Scientist: How can an antibody grip a surface that mixes oily side chains, charged groups and exposed backbone? That is the problem posed by this BolA family transcriptional regulator from Pseudomonadota.

The target sequence is MMEPDAIRALLQTGLNEADVEVVGDGRHFQARIVTPDFEGIPLLRRHRMVYDLLQTHIDGDVLHAISMRTLTPAQAAAEQD

The starting antibody Fv is VH: QVQLVQSGAEVKKPGSSVKVSCKASGGLLAIYTISWVRQAPGQGLEWMGWIFSLFNTKNYAQKFQGRVIITADESSNTAYMELNSLKSEDTAVYYCAKVRNDDGDEIVYSFNGPLDIWGQGTMVTVSS VL: DIVLTQTPLSLPVSLGDQASISCRSSQSVPNYNGNYYLHWYLQKPGQSPKLLIYKASNRFSGVPDRFSGSGSGTDFTLKISRVEAEDLGVYFCSQTSKSPRLTFGAGTKLELK

A model of the two together, with the target as the first chain:
């Protein structure tokens, strides 16, 4: 079982200037990730970048499911009122 | 709709290997977890392993460690299950099946979950 | 390892009967946000298994409302309110809460008397 804060820390450490929100139940997680590292990167490649930071936890049967929302700072700004 | 179509039936001798293919259509195989499940004649279902090729990750059931190799070829949208050192008790129908992705506003990558789409099955008979 | 025990192994019915199939787990199936990762499949003769019920009580797309699932912890039930000819076959329960292992019950054959 893994805490959302542990996933958040892995992603924040692995991505430049990342704003990361993670919720979950220990096995099934939803992540929202905003980083300039996604600029110019297509959606599935962004998800591969995120996975590479979590790979040992998926391989070790820690994560059963994850959804990802991967945004540049410009994209995140466009979502806010 | 995603569909999974498997290669045809095979007859094998003990000690040989078999490689079963599972081609996806109507969806990108790389973003799905593909499980392999077998069923011996008159018997129940037995999970063998899974692959999620976008993330280059796979897991095998302990019983099949060392004998099973599960792979995927993204260019042909096809997964493969190879079983080595065949024995008569490996006679079974072999299924590939896709793990159900949860509904939502965003892509959910599910590595574990119910199997919502199944291939038609591949009969593998191992006899001398 | 979680072992799933189905009862009965054979269930003879007449068309129109109510049918009830039990799946008992050797360990409590974890509750993830109100979801028990226990599922039901039907395998008709000569066909691949098909998903019927997922997460204990959710009907999969296209499954008639005469099928219902319930249960928690170690005890799960599949009910068919009025059996029809297309419902005949073998029913399997399965759990996916203890990964990477996916386990199946031994099956319950629903067949005509």

Colleague: Every structure and outcome here comes from computation, with no measured affinities behind it. Numbering runs sequentially along each chain, rather than by an antibody scheme. Initially, heavy CDR-H2 meets a target helix, CDR-H3 pairs with the backbone at target H64 and I66, and light CDR-L1 covers target R27 and H28.

Scientist: What does heavy E106N with light P100G do?

Colleague: It scores far below the starting design, our incumbent. Heavy position 106 lets go of target S67, and light Y37 leaves target H28, although light Y32 gains a hydrogen bond to target H64. Either substitution could be responsible.

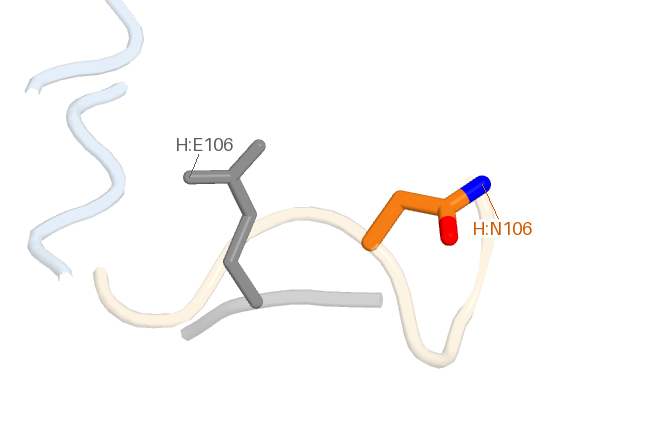
Heavy E106N, with the old binder laid onto the new pose, shows the old side chain gray and the new orange; target residues, blue in close-ups, are too distant to appear. The close-ups each come from a single predicted structure, whose polar contacts are dashed; the discussion ignores those that don't recur across predictions.

Scientist: And heavy N56L?

Colleague: It is predicted to be tolerated, without displacing the incumbent. Both asparagine and leucine merely graze target R48, so little changes.

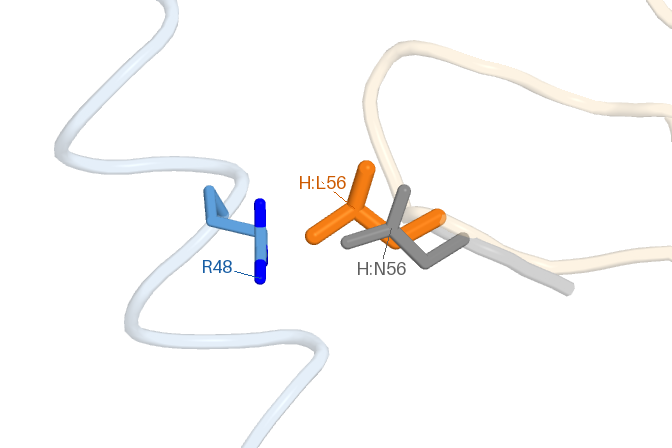
Heavy N56L is shown with target R48.

Scientist: What about heavy F55L?

Colleague: The calculation strongly disfavors it. The phenylalanine nestles among target H47, R48, Y51 and M68, whereas the leucine design cannot be placed reliably. A smaller, nonaromatic side chain probably fills that space poorly.

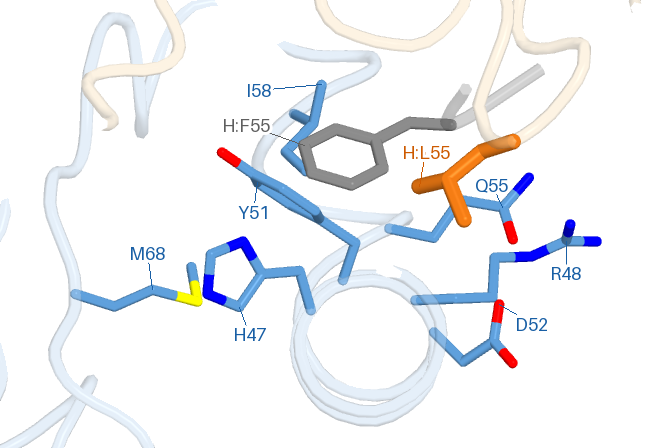
Heavy F55L is shown with target H47, R48, Y51 and M68.

Scientist: How does heavy Y109R fare?

Colleague: It is predicted to be severely damaging. The tyrosine rests against target H47 and hydrogen-bonds to it, while its backbone pairs with target I66. Arginine yields no dependable complex, perhaps because a flexible cation cannot replace that ring.

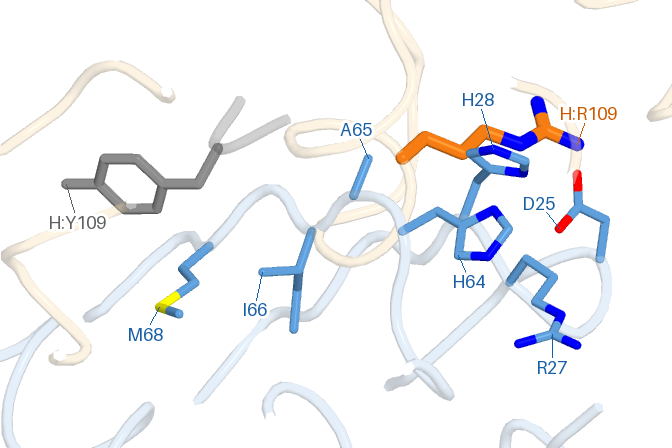
Heavy Y109R is laid onto the earlier pose, near target H64, A65 and I66.

Scientist: And heavy L28N/I31F, in CDR-H1?

Colleague: That design scores far below the incumbent. Heavy I31 originally leans on target L44, which heavy L28 just brushes. The new arrangement is too uncertain to explain the loss.

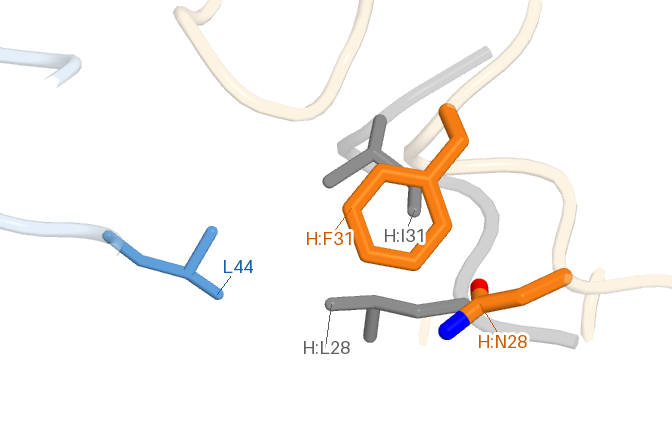
Heavy L28N/I31F is shown with target L44.

Scientist: What happens with heavy T57V/R100M/S110D plus light P100L?

Colleague: The combination is predicted to destabilize the complex. Heavy D110 gains a salt bridge to target R27, and light L100 meets target V62 and H64. However, heavy N112 loses its backbone bond to target H64, and heavy F111 leaves target I66. Disturbed packing and pairing along CDR-H3 may outweigh the gains.

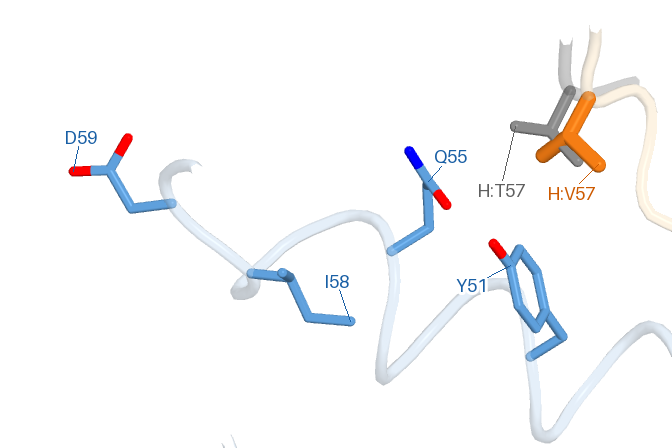
Heavy T57V is shown with target Y51, Q55, I58 and D59.

Scientist: What about heavy N112D with light Y37L?

Colleague: It scores about level with the incumbent, which stays. Heavy D112 trades backbone pairing with target H64 for another hydrogen bond to that residue. Light position 37 gives up target H28 and only skims R27.

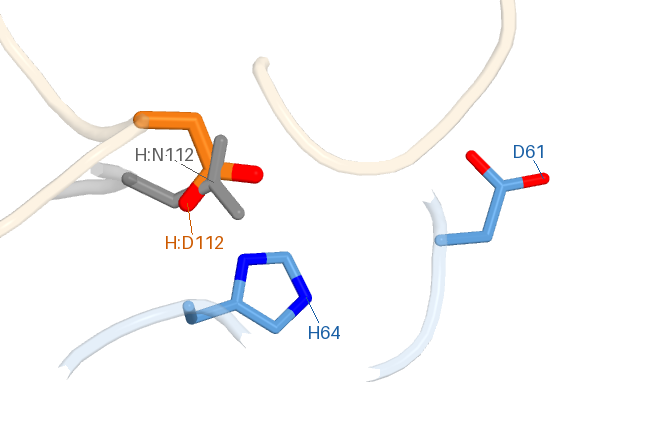
Heavy N112D is shown with target D61 and H64.

Scientist: And heavy F55Y/N59L/V108N/N112T?

Colleague: This is heavily disfavored by the calculation. It alters residues touching the target's helix, S67 and H64 all at once. No trustworthy pose emerges, and no single substitution can be blamed.

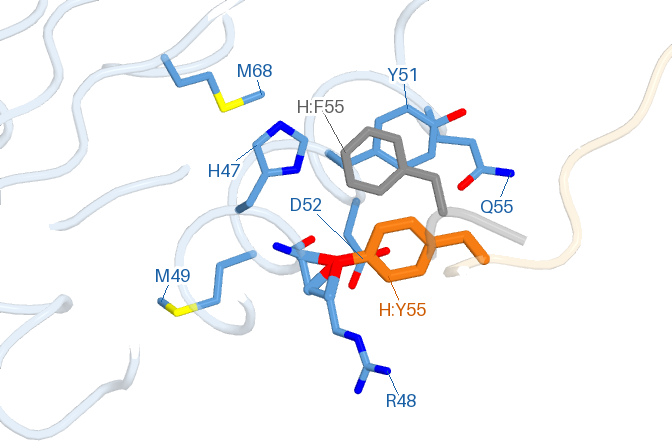
Heavy F55Y is shown with target H47, R48, Y51 and M68.

Scientist: What does heavy F55W do?

Colleague: It is predicted to destabilize the complex greatly. Tryptophan keeps target Y51 and M68 and reaches I58 and I66, but abandons H47 and R48. Heavy F111 also loses target I66, suggesting that the larger ring settles differently and competes with its neighbor.

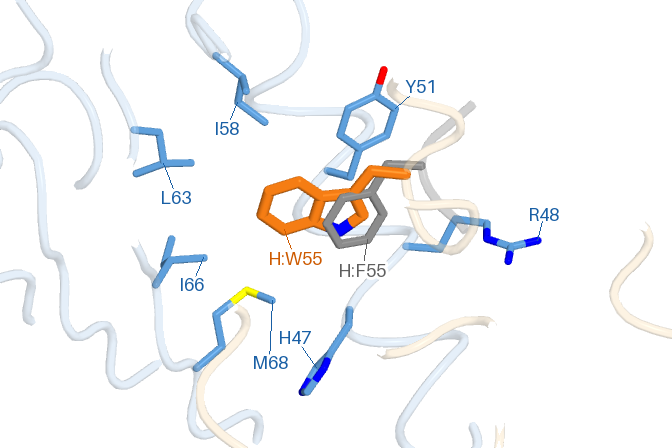
Heavy F55W is shown with target Y51, I58, I66 and M68.

Scientist: How about heavy F111V with light P100T?

Colleague: The pair is predicted to be very damaging. Heavy F111 lies along target L63 through I66 and pairs with the H64 backbone. Valine may be too short to cover that stretch, but the pose is uncertain and the light substitution may contribute.

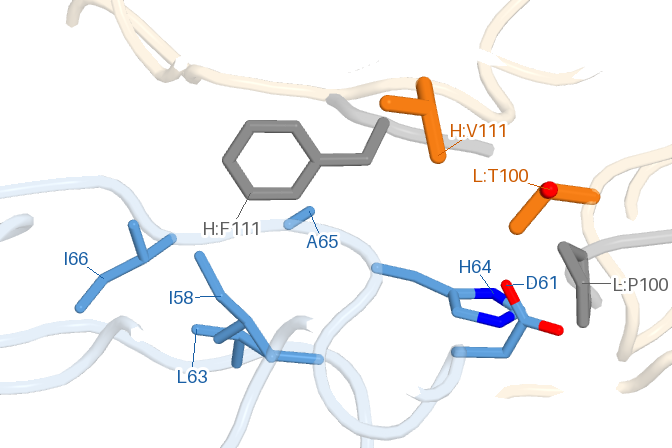
Heavy F111V and light P100T are shown with target D61, L63, H64, A65 and I66.

Scientist: And light K98E?

Colleague: It is predicted to be advantageous and becomes the incumbent. The lysine in CDR-L3 has no lasting target contact, whereas glutamate forms a salt bridge with target R27. Charge complementarity is the likely reason, though heavy N59 also gains a hydrogen bond to target D61.

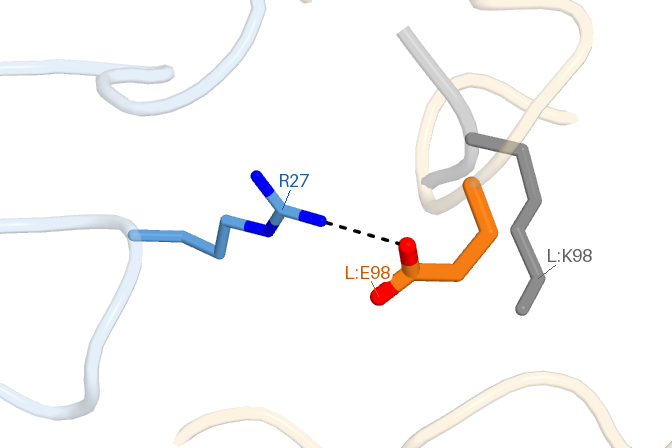
Light K98E is shown with target R27.

Scientist: On that background, what about heavy F55A with light Y37W?

Colleague: It scores far below the incumbent. Alanine still touches target Y51 but loses H47, R48 and M68. Light W37 stays against target H28 without the tyrosine's hydrogen bond. Nearby heavy residues pick up contacts, apparently too little to compensate.

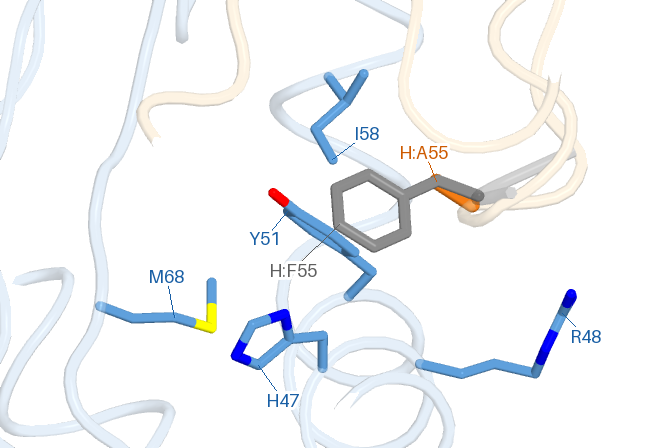
Heavy F55A is shown with target H47, R48, Y51 and M68.

Scientist: And heavy I107Q/Y109F?

Colleague: The calculation sharply disfavors it. Phenylalanine lacks the hydroxyl that can bond to target H47, and glutamine adds polarity near target L43 and L44. Either might matter, but there is no reliable pose to interpret.

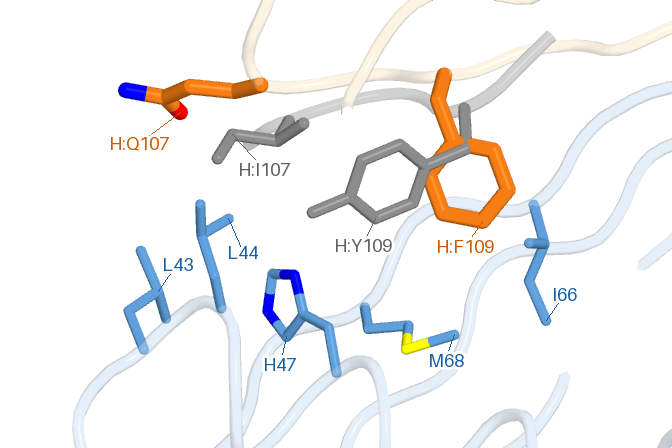
Heavy I107Q/Y109F is laid onto the earlier pose, near target L43, L44, H47 and I66.

Scientist: How does light P30L fare?

Colleague: It is predicted to be highly damaging. Neither residue holds the target, so direct contacts do not explain this. Proline may shape CDR-L1, which would fit light Y37 losing its packing against target H28.

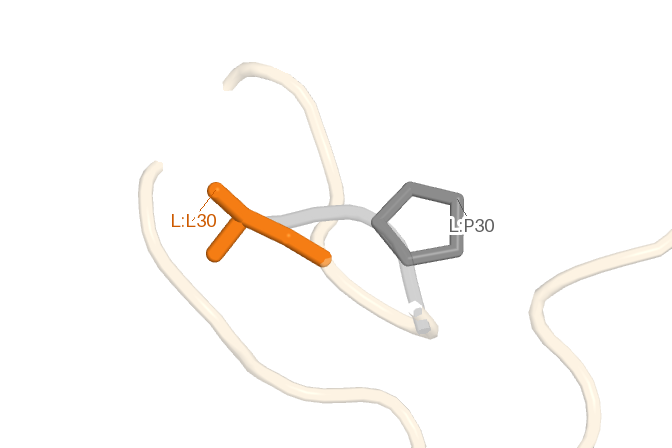
Light P30L is shown with the old binder laid onto the new pose and no target residue close enough to draw.

Scientist: What about heavy T57K with light P100L?

Colleague: Together they are predicted to stabilize the complex, and both join the incumbent. Where threonine only grazes the target, lysine lies along Y51 and hydrogen-bonds to it and to the G60 backbone. Light L100 adds packing against target D61 and H64 that proline lacks. Longer reach plausibly helps, but the same leucine appears in an earlier disfavored design, so it guarantees nothing.

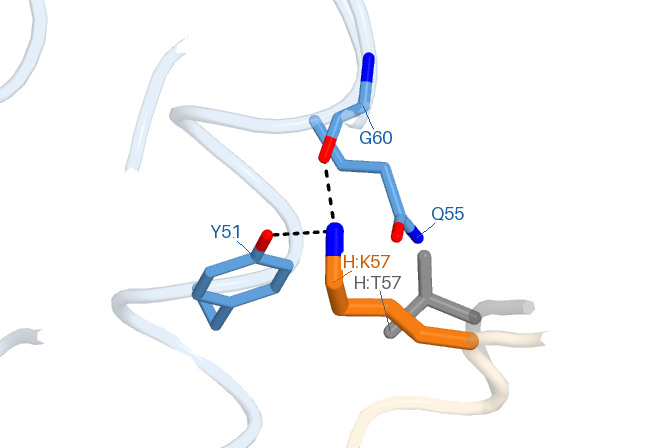
Heavy T57K is shown with target Y51, Q55 and G60.

Scientist: And heavy F55V/F111Y?

Colleague: That design scores far below the new incumbent. Valine retains target Y51 but loses H47 and R48. Heavy Y111 hydrogen-bonds to target Y51 while heavy K57 loses its hold there, so the added hydroxyl may simply compete for a partner.

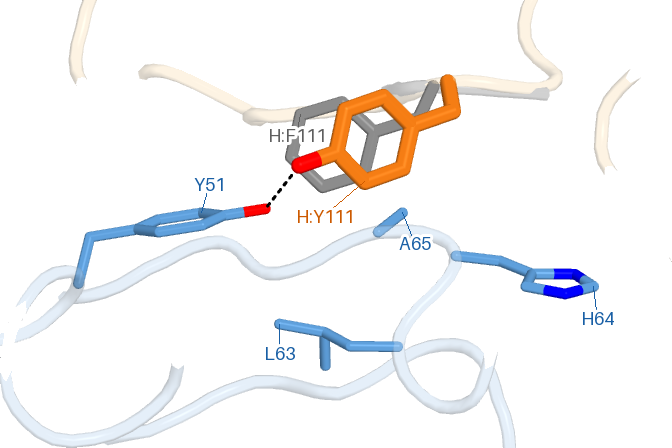
Heavy F111Y is shown with target Y51, L63, H64 and A65.

Scientist: What happens with heavy F52L/N56D/N112D plus light N31E?

Colleague: The set is favored by the calculation and becomes the incumbent. Heavy D56 makes a new salt bridge with target R48, while heavy D112 keeps hydrogen bonds to target H28 and H64 without the backbone pairing. Heavy position 52 and light position 31 make no persistent contact before or after. The bridge is an appealing explanation, since uncharged leucine at heavy 56 changes little, but nothing isolates it.

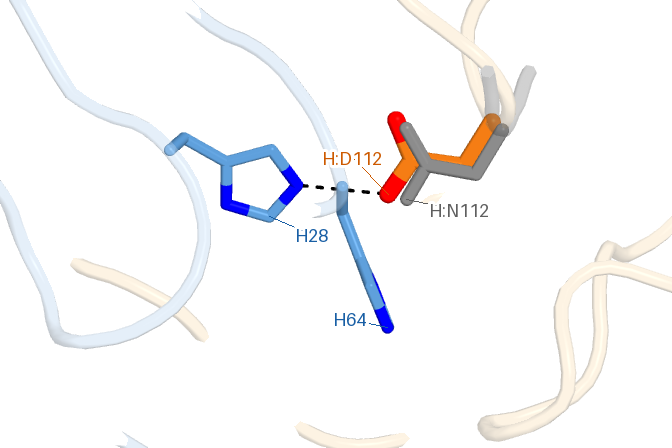
Heavy N112D is shown with target H28 and H64.

Scientist: Which design is best overall?

Colleague: This one, carrying heavy F52L/N56D/T57K/N112D and light N31E/K98E/P100L. It scores far above the start, with a confidently predicted interface.

Its sequence is VH: QVQLVQSGAEVKKPGSSVKVSCKASGGLLAIYTISWVRQAPGQGLEWMGWILSLFDKKNYAQKFQGRVIITADESSNTAYMELNSLKSEDTAVYYCAKVRNDDGDEIVYSFDGPLDIWGQGTMVTVSS VL: DIVLTQTPLSLPVSLGDQASISCRSSQSVPEYNGNYYLHWYLQKPGQSPKLLIYKASNRFSGVPDRFSGSGSGTDFTLKISRVEAEDLGVYFCSQTSESLRLTFGAGTKLELK

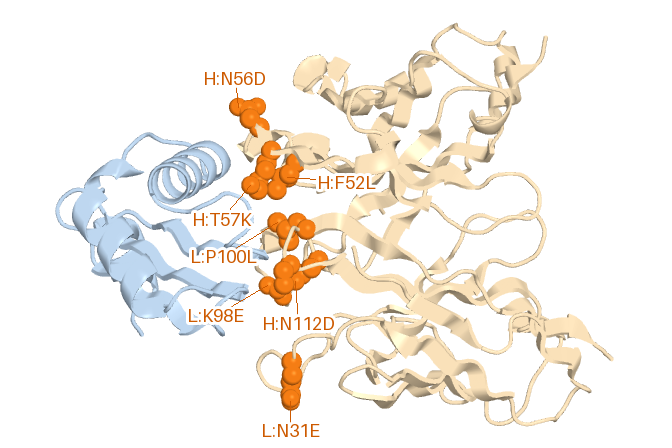
The whole final complex has the target pale blue, the binder pale orange and the side chains that differ from the start as orange spheres.

Scientist: So what does this target want from a binder?

Colleague: The predictions favor an aromatic core: heavy F55 against target R48 and Y51, heavy Y109 against target H47, and heavy F111 against target H64, with CDR-H3 pairing to the backbone of target H64 and I66. Heavy I31 covers target L44, and light Y32 and Y37 cover target H28.

Around that core, they favor acids at light 98 and heavy 56, facing target R27 and R48, a long hydrogen-bond donor at heavy 57, and leucine at light 100. Only light K98E has support as a lone substitution.

They argue against shrinking or enlarging heavy F55, putting arginine at heavy 109, or exchanging light P30 for leucine. Designs altering heavy F111 are also disfavored, though always with another substitution present. New contacts appear most useful when the aromatic core stays in place.